Engineer: The target is an antitoxin SocA-like Panacea domain-containing protein from Neisseriaceae.

Target sequence: MLNAYDVADFFLSPFEEEDGEQISNLKLQKLLYYAQGYALAILNRPLFAENIEHWQHGPVVPCIYRTYKKYGGSPLPAAHIEPDKYADEELVVLNRVRKEQGCYTAWALRNKTHQEAPWIQTRQGEVIGIALMGEYFRHALPQTDYNFNLEKLKTAVEDSFVSVPHFNGADDLEKWLEQ

Starting minibinder: MKIKAEIYSDHIILKLIIPKDLAERFYDELAGGAPPEPSAPIFKPAILMREFPTDDPDEVQLNIALLMDEEEREKSEKLLLRIREILKEYRESQ

In silico complex, binder last:
Amino acid sequence: MLNAYDVADFFLSPFEEEDGEQISNLKLQKLLYYAQGYALAILNRPLFAENIEHWQHGPVVPCIYRTYKKYGGSPLPAAHIEPDKYADEELVVLNRVRKEQGCYTAWALRNKTHQEAPWIQTRQGEVIGIALMGEYFRHALPQTDYNFNLEKLKTAVEDSFVSVPHFNGADDLEKWLEQ
Amino acid sequence: MKIKAEIYSDHIILKLIIPKDLAERFYDELAGGAPPEPSAPIFKPAILMREFPTDDPDEVQLNIALLMDEEEREKSEKLLLRIREILKEYRESQ
């Protein structure tokens, strides 16, 4: 299992977006919150063990906040990651958070968290519970329409049709790939 | 060759234990080439690829993650069909 610093390092690792918003401490805290929420929904486990707390400006991982407090509102320095530290399913989740949430400004993310049950239903200064986050994100993430129940694809090449069957699990998919 | 799969709510991961020449074909067709370092992940909009060594120096474990969220699902289904086709072509050429 990763720790919150491993997840922070992922978001701070160099990505060539010259025009993208740099990551401040405020934005980093929101990305950590979404990373944990996505992992609870998609992987059915937390990504890291460190607590997330309800603070005035949204969810915060206190140990990460303190580490980067000295930068104030300025962009945080880039990090370098060791890829072997991350499982593939963790990289997929982290990359999805970067894609879907990383495009927002820090204040836009802060405002979004104020509209979400995990922050709203937790008192100021208290820990945002894993059960509350998991319940919220399992219903909030659009992937519920994209569980692995592949619908048939229709591909027209000389009027031939090719489709992906419905798979009832990994064994069905494995057998299909072996045919 | 051996195929394992893992299914998540928004992606799948294929774990292919395959000959190195077949892995190179997957890199060429799916990723535009192999990574500069072994085990370095390749990120594309619909796909993540990463390889691991096996006990056999002539093969690798190639992990291919396909995103199945609404935006990427159609592309990933086409990639899955292409992966199956490549595996079949390789088996028939041996």

Analyst: Every structure and binding effect here is computed rather than measured.

Engineer: Do lysine in place of the binder's Ser9 and serine in place of Arg50 make it stickier?

Analyst: No, far less sticky by prediction, with no reliable pose. Loop residue Ser9 only grazes the target, whereas strand residue Arg50 forms a salt bridge with the target's Asp88 and hydrogen-bonds to the backbone of Pro83 and Tyr86. Losing those bonds could explain it, but the changes can't be separated.

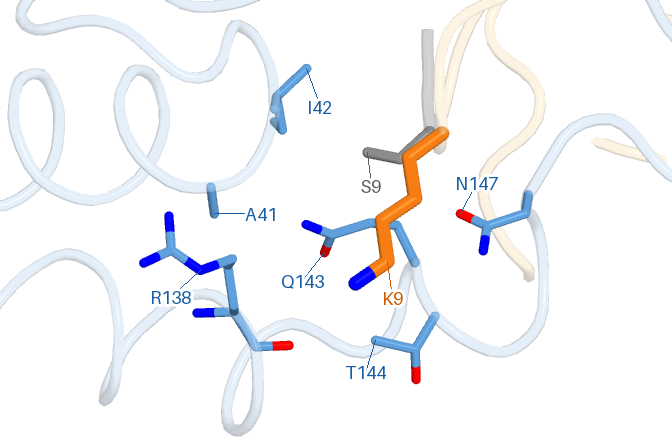
Lysine in place of Ser9, overlaid on the earlier pose near the target's Ala41, Ile42 and Gln143, with the old side chain gray, the new orange and target residues blue. Dashes in these pictures mark polar contacts in a single prediction; the text follows the consensus of the predictions, so the two can differ.

Engineer: Is binding impaired by lysine in place of Arg50 alone?

Analyst: Yes, predicted binding is severely impaired, again without a dependable pose. Lysine keeps the charge, but probably can't reach several partners at once as arginine's branched tip does.

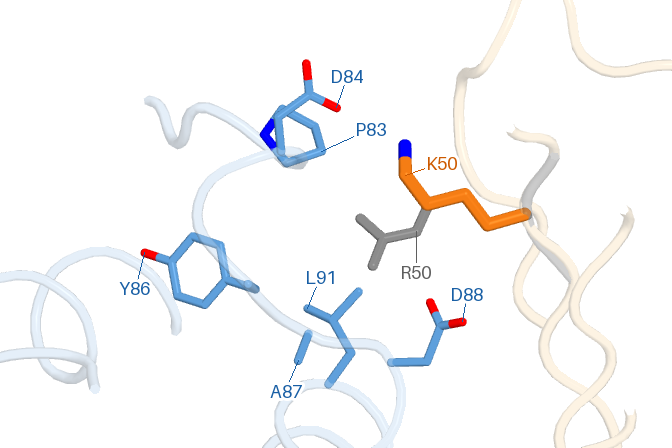
Lysine in place of Arg50, overlaid on the earlier pose near the target's Pro83, Tyr86 and Asp88.

Engineer: Suppose we introduce phenylalanine in place of Asp10 and glutamate in place of Asp69. What happens?

Analyst: Predicted binding decreases sharply, and the placement is uncertain. Both are loop positions. Phenylalanine can't replace Asp10's salt bridge to the target's Arg96, and glutamate retains a negative charge where Asp69 sits near the target's Glu100. Either could contribute.

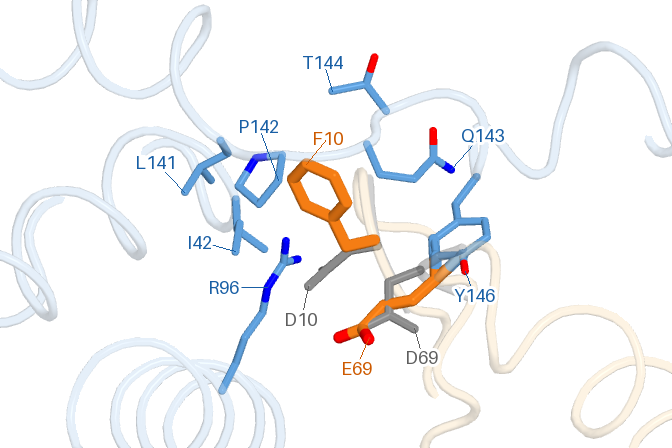
Phenylalanine in place of Asp10 and glutamate in place of Asp69, with the target's Ile42 and Arg96.

Engineer: Verdict on leucine in place of Ile3?

Analyst: Neutral in the prediction, so we keep the starting design. Both similarly sized side chains rest against the target's Glu174 and Leu177 from the first strand, while contacts elsewhere shuffle a little.

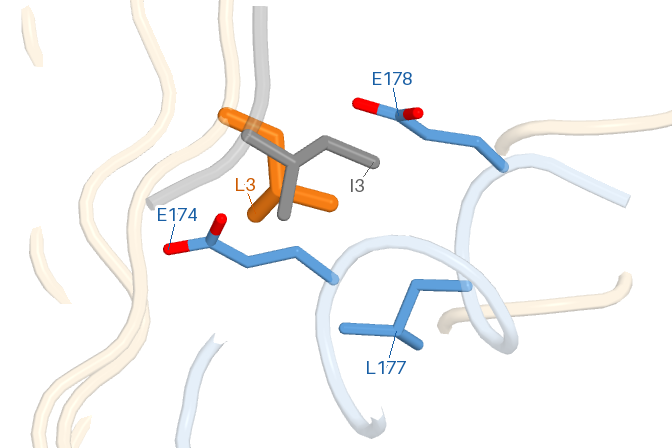
Leucine in place of Ile3, with the target's Glu174 and Leu177.

Engineer: Does threonine in place of Ser39 make the binder stickier?

Analyst: No, about equally sticky as modelled, and it isn't kept. Either loop residue just brushes the target's Pro83 and Asp84, so the extra methyl apparently adds little.

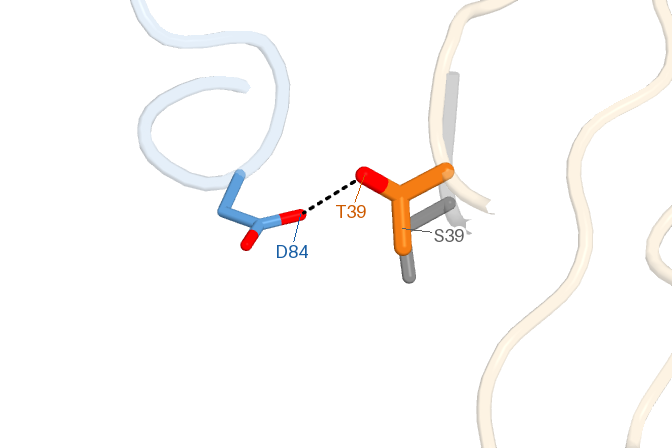
Threonine in place of Ser39, with the target's Asp84.

Engineer: Is binding impaired by aspartate in place of Arg50 and glycine in place of Phe52?

Analyst: Yes, heavily by prediction, and no convincing pose emerges. Aspartate would face the target's Asp88 with a like charge. Phe52 hardly reaches that residue, though glycine might loosen the strand it shares with position 50.

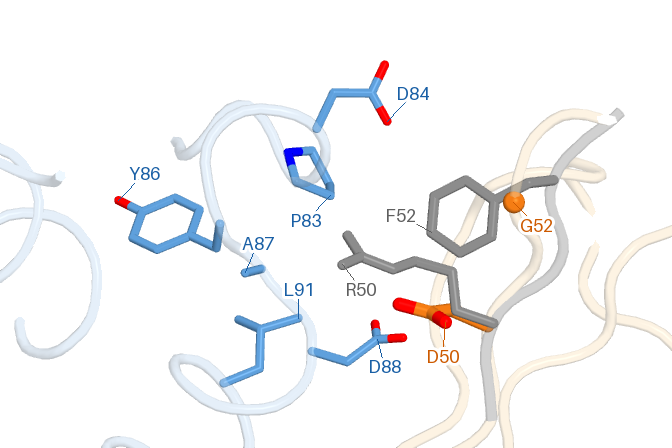
Aspartate in place of Arg50 and glycine in place of Phe52, overlaid on the earlier pose near the target's Tyr86 and Asp88.

Engineer: What happens with alanine in place of Ile13 and isoleucine in place of Lys88?

Analyst: Expected binding decreases steeply, leaving no trustworthy pose. Strand residue Ile13 lies against the target's Asp88 and Glu89, while the binder's helical Lys88 only skims the target's Gln179. Lost bulk at 13 is plausible, though unproven, as the cause.

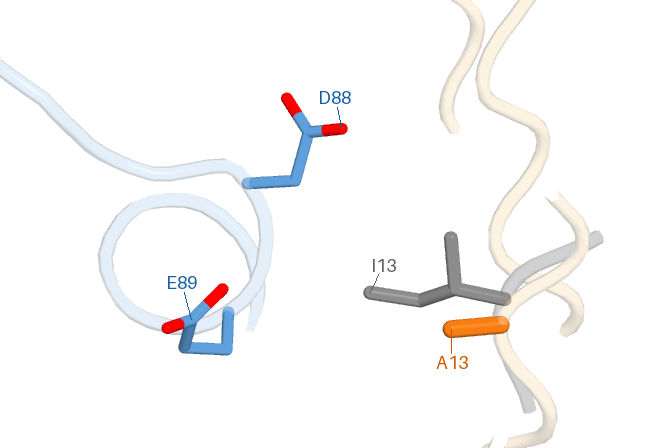
Alanine in place of Ile13, with the target's Asp88 and Glu89.

Engineer: Verdict on histidine in place of Arg84?

Analyst: Strongly beneficial in the prediction, and this becomes the working design. From the second helix, both residues contact the target's Trp176 and Leu177 and hydrogen-bond to Trp176's backbone. The binder's Met68 and Leu81 gain packing on the target's Thr144 and Leu153 respectively, while its Arg91 loses a hydrogen bond. The compact ring may let the helix settle better, but the contacts don't fully explain the gain.

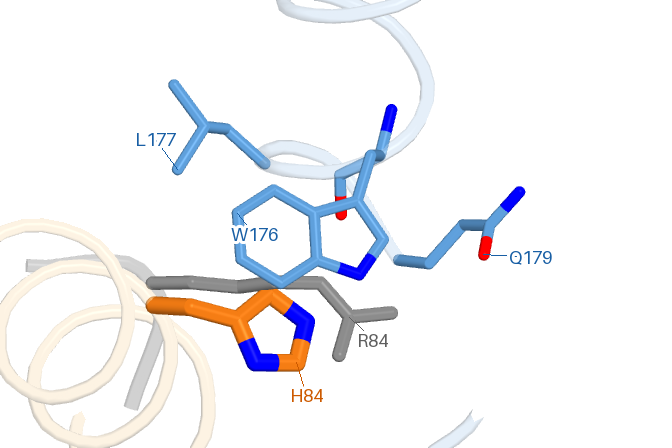
Histidine in place of Arg84, with the target's Trp176 and Leu177.

Engineer: Does isoleucine in place of Asp10 make it stickier?

Analyst: No, much less sticky by prediction, with no credible pose. Asp10 touches the target's Ile42 and pairs with Arg96. Isoleucine might suit the former but can't form the salt bridge. Together with the phenylalanine variant, this suggests the acid matters.

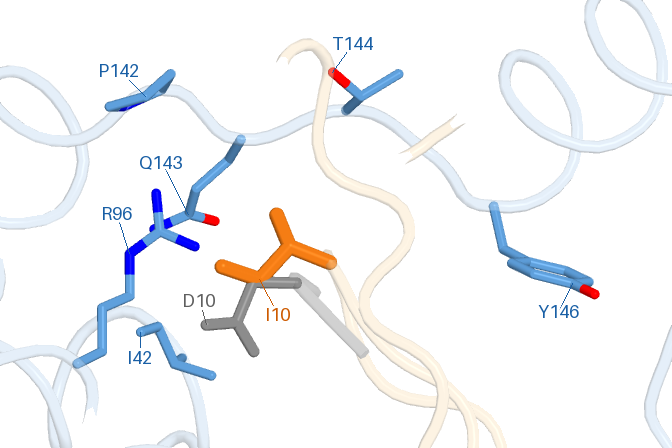
Isoleucine in place of Asp10, with the target's Ile42 and Arg96.

Engineer: Is binding impaired by arginine in place of Ile83?

Analyst: Yes, modelled binding is greatly impaired. Ile83, in the second helix, grazes the target's Leu177; arginine grazes Ala156 instead. The pose shifts, and the binder's Ala5 and Ser9 lose backbone hydrogen bonds to the target's Glu174 and Thr144 respectively. Perhaps a long, charged side chain disturbs how this helix packs.

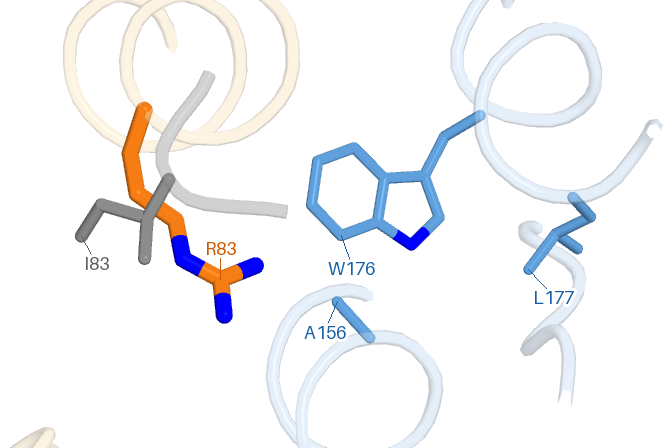
Arginine in place of Ile83, with the target's Ala156 and Leu177.

Engineer: Suppose we introduce valine in place of Ile13 and leucine in place of Pro41?

Analyst: Predicted binding decreases substantially. The shorter valine loses the target's Glu89 and scarcely reaches Asp88, while leucine keeps the loop's contact with the target's Pro83. That again suggests position 13 needs bulk, although losing proline's rigidity could also matter.

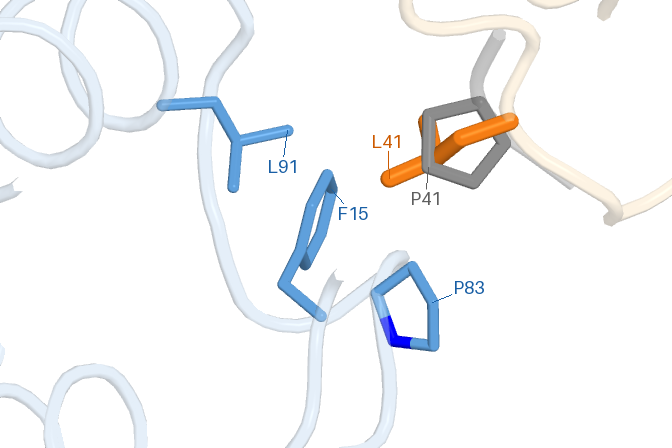
Leucine in place of Pro41, with the target's Phe15, Pro83 and Leu91.

Engineer: Verdict on aspartate in place of Asn63 and methionine in place of Leu80?

Analyst: Highly detrimental, as computed. Strand residue Asn63 hydrogen-bonds to the target's Asp88; aspartate loses that bond and brings like charges together. Methionine keeps Leu80's helical contacts with the target's Phe148, Leu173 and Trp176 and adds Leu177. Repulsion seems the likelier cause, though a salt bridge from the binder's Glu72 to the target's Lys99 also disappears.

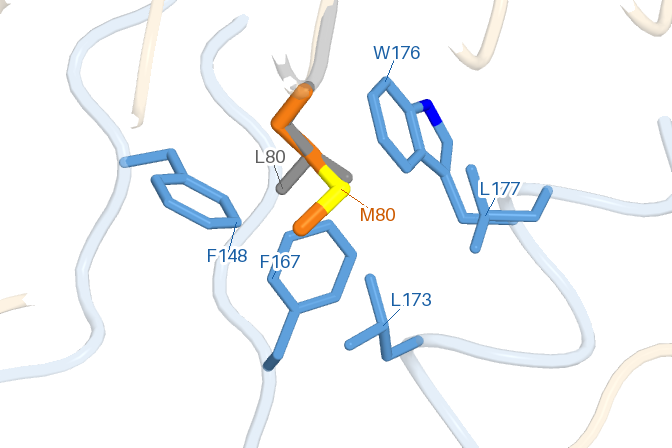
Methionine in place of Leu80, with the target's Phe148, Leu173, Trp176 and Leu177.

Engineer: Do methionine in place of Leu48 and asparagine in place of Asp69 make it stickier?

Analyst: Yes, stickier by prediction, and both join His84 in the working design. In this comparison, strand residue Leu48 contacts the target's Leu91, while the longer methionine also reaches Asp88 and Val92. Asp69 only brushes the target's Thr144, whereas neutral asparagine leans on Arg96. Broader packing may outweigh a salt bridge lost elsewhere, but neither change can take sole credit.

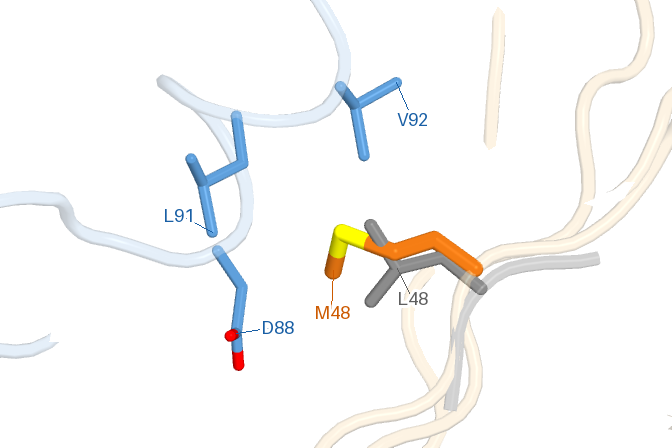
Methionine in place of Leu48, with the target's Asp88, Leu91 and Val92.

Engineer: Is binding impaired by tyrosine in place of Arg73?

Analyst: Yes, predicted binding is impaired. From the second helix, Arg73 hydrogen-bonds to the backbone of the target's Asp145. Tyrosine trades that for packing against Lys152, apparently a poor exchange, and the binder's Leu67 loses contact with the target's Arg96.

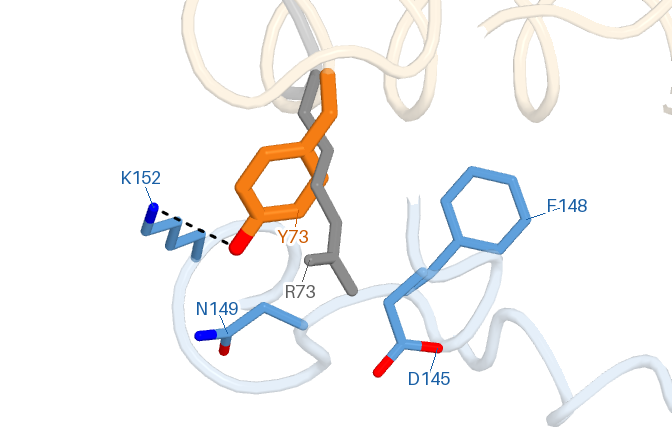
Tyrosine in place of Arg73, with the target's Asp145 and Lys152.

Engineer: What happens if we introduce tryptophan in place of Asn69?

Analyst: Expected binding increases, so tryptophan enters the working design. It keeps asparagine's contact with the target's Arg96 and adds Val92, which the binder's Leu67 now touches too. The broad ring probably helps by covering nonpolar surface along this target helix.

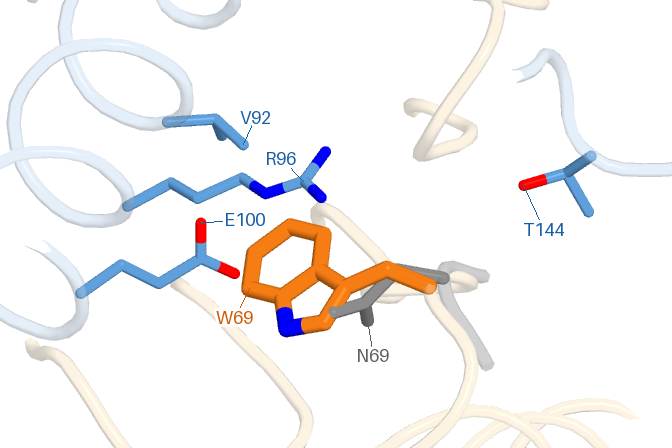
Tryptophan in place of Asn69, with the target's Val92 and Arg96.

Engineer: Verdict on phenylalanine in place of His11 and asparagine in place of Phe52?

Analyst: Detrimental in the prediction. At strand position 11, phenylalanine keeps the target's Glu89 and Val92 and adds Ile42 and Leu43. However, backbone hydrogen bonds from binder positions 11 and 9 to the target's Tyr146 and Thr144 vanish. Asparagine also loses Phe52's faint touch on the target's Asp88. The lost bonds may outweigh the added packing, but neither change is isolated.

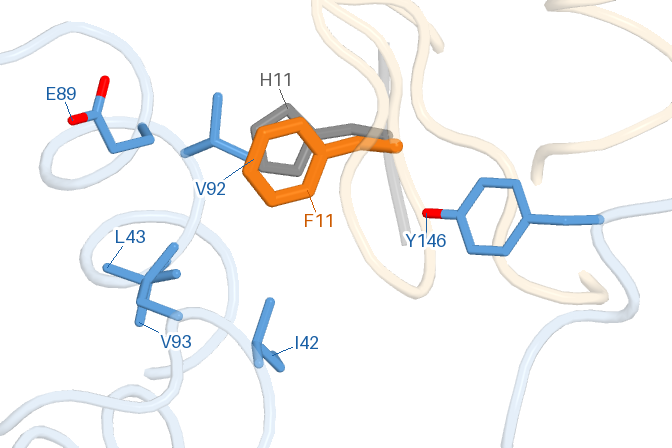
Phenylalanine in place of His11, with the target's Ile42, Leu43, Glu89, Val92 and Tyr146.

Engineer: Does glutamine in place of Glu85 make it stickier?

Analyst: No, about equally sticky as modelled, so it isn't kept. Helical Glu85 only skims the target's Val157, Ser160 and Val162, and glutamine makes no lasting contact, suggesting this charge matters little.

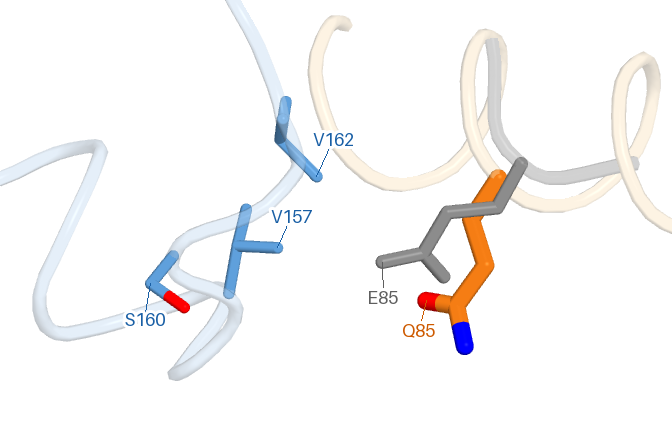
Glutamine in place of Glu85, with the target's Val157, Ser160 and Val162.

Engineer: Which design is best overall?

Analyst: The one carrying Met48, Trp69 and His84. It is predicted to bind far better than the start, with a confidently modelled interface.

Its sequence: MKIKAEIYSDHIILKLIIPKDLAERFYDELAGGAPPEPSAPIFKPAIMMREFPTDDPDEVQLNIALLMWEEEREKSEKLLLRIHEILKEYRESQ

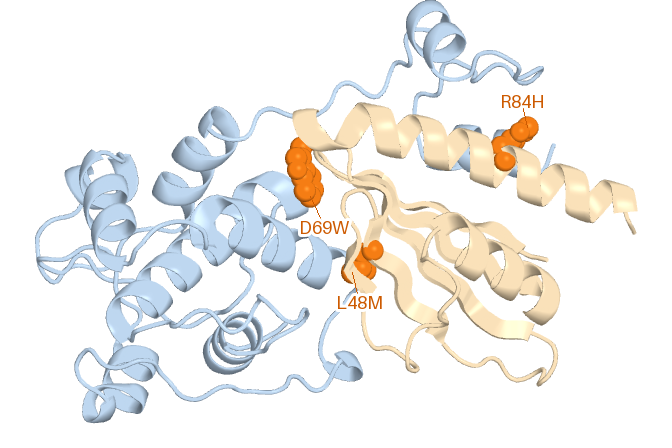
The whole final complex, target pale blue and binder pale orange, with side chains that differ from the start as orange spheres.

Engineer: What does this target want from a binder?

Analyst: The predictions favor precise polar partners surrounded by packing. Around the target's Asp88, they favor the binder's Arg50, a neutral hydrogen-bond donor like Asn63, and the bulk of Ile13. Along the target's helix from Leu91 to Arg96, they favor an acid at binder position 10, a large aromatic at 69 and possibly methionine at 48.

The target's Leu173, Trp176 and Leu177 are covered by binder leucines at 14, 80, 81 and 87, with histidine preferred over arginine at 84. The target's Thr144 to Tyr146 loop is held by hydrogen bonds from the binder's Ser9, His11 and Arg73, among others.

The predictions argue against replacing Arg50 even with lysine, putting a hydrophobic residue at 10 or arginine at 83, and trading those loop hydrogen bonds for aromatic packing. More tentatively, they argue against shrinking Ile13 or placing an acid beside the target's Asp88.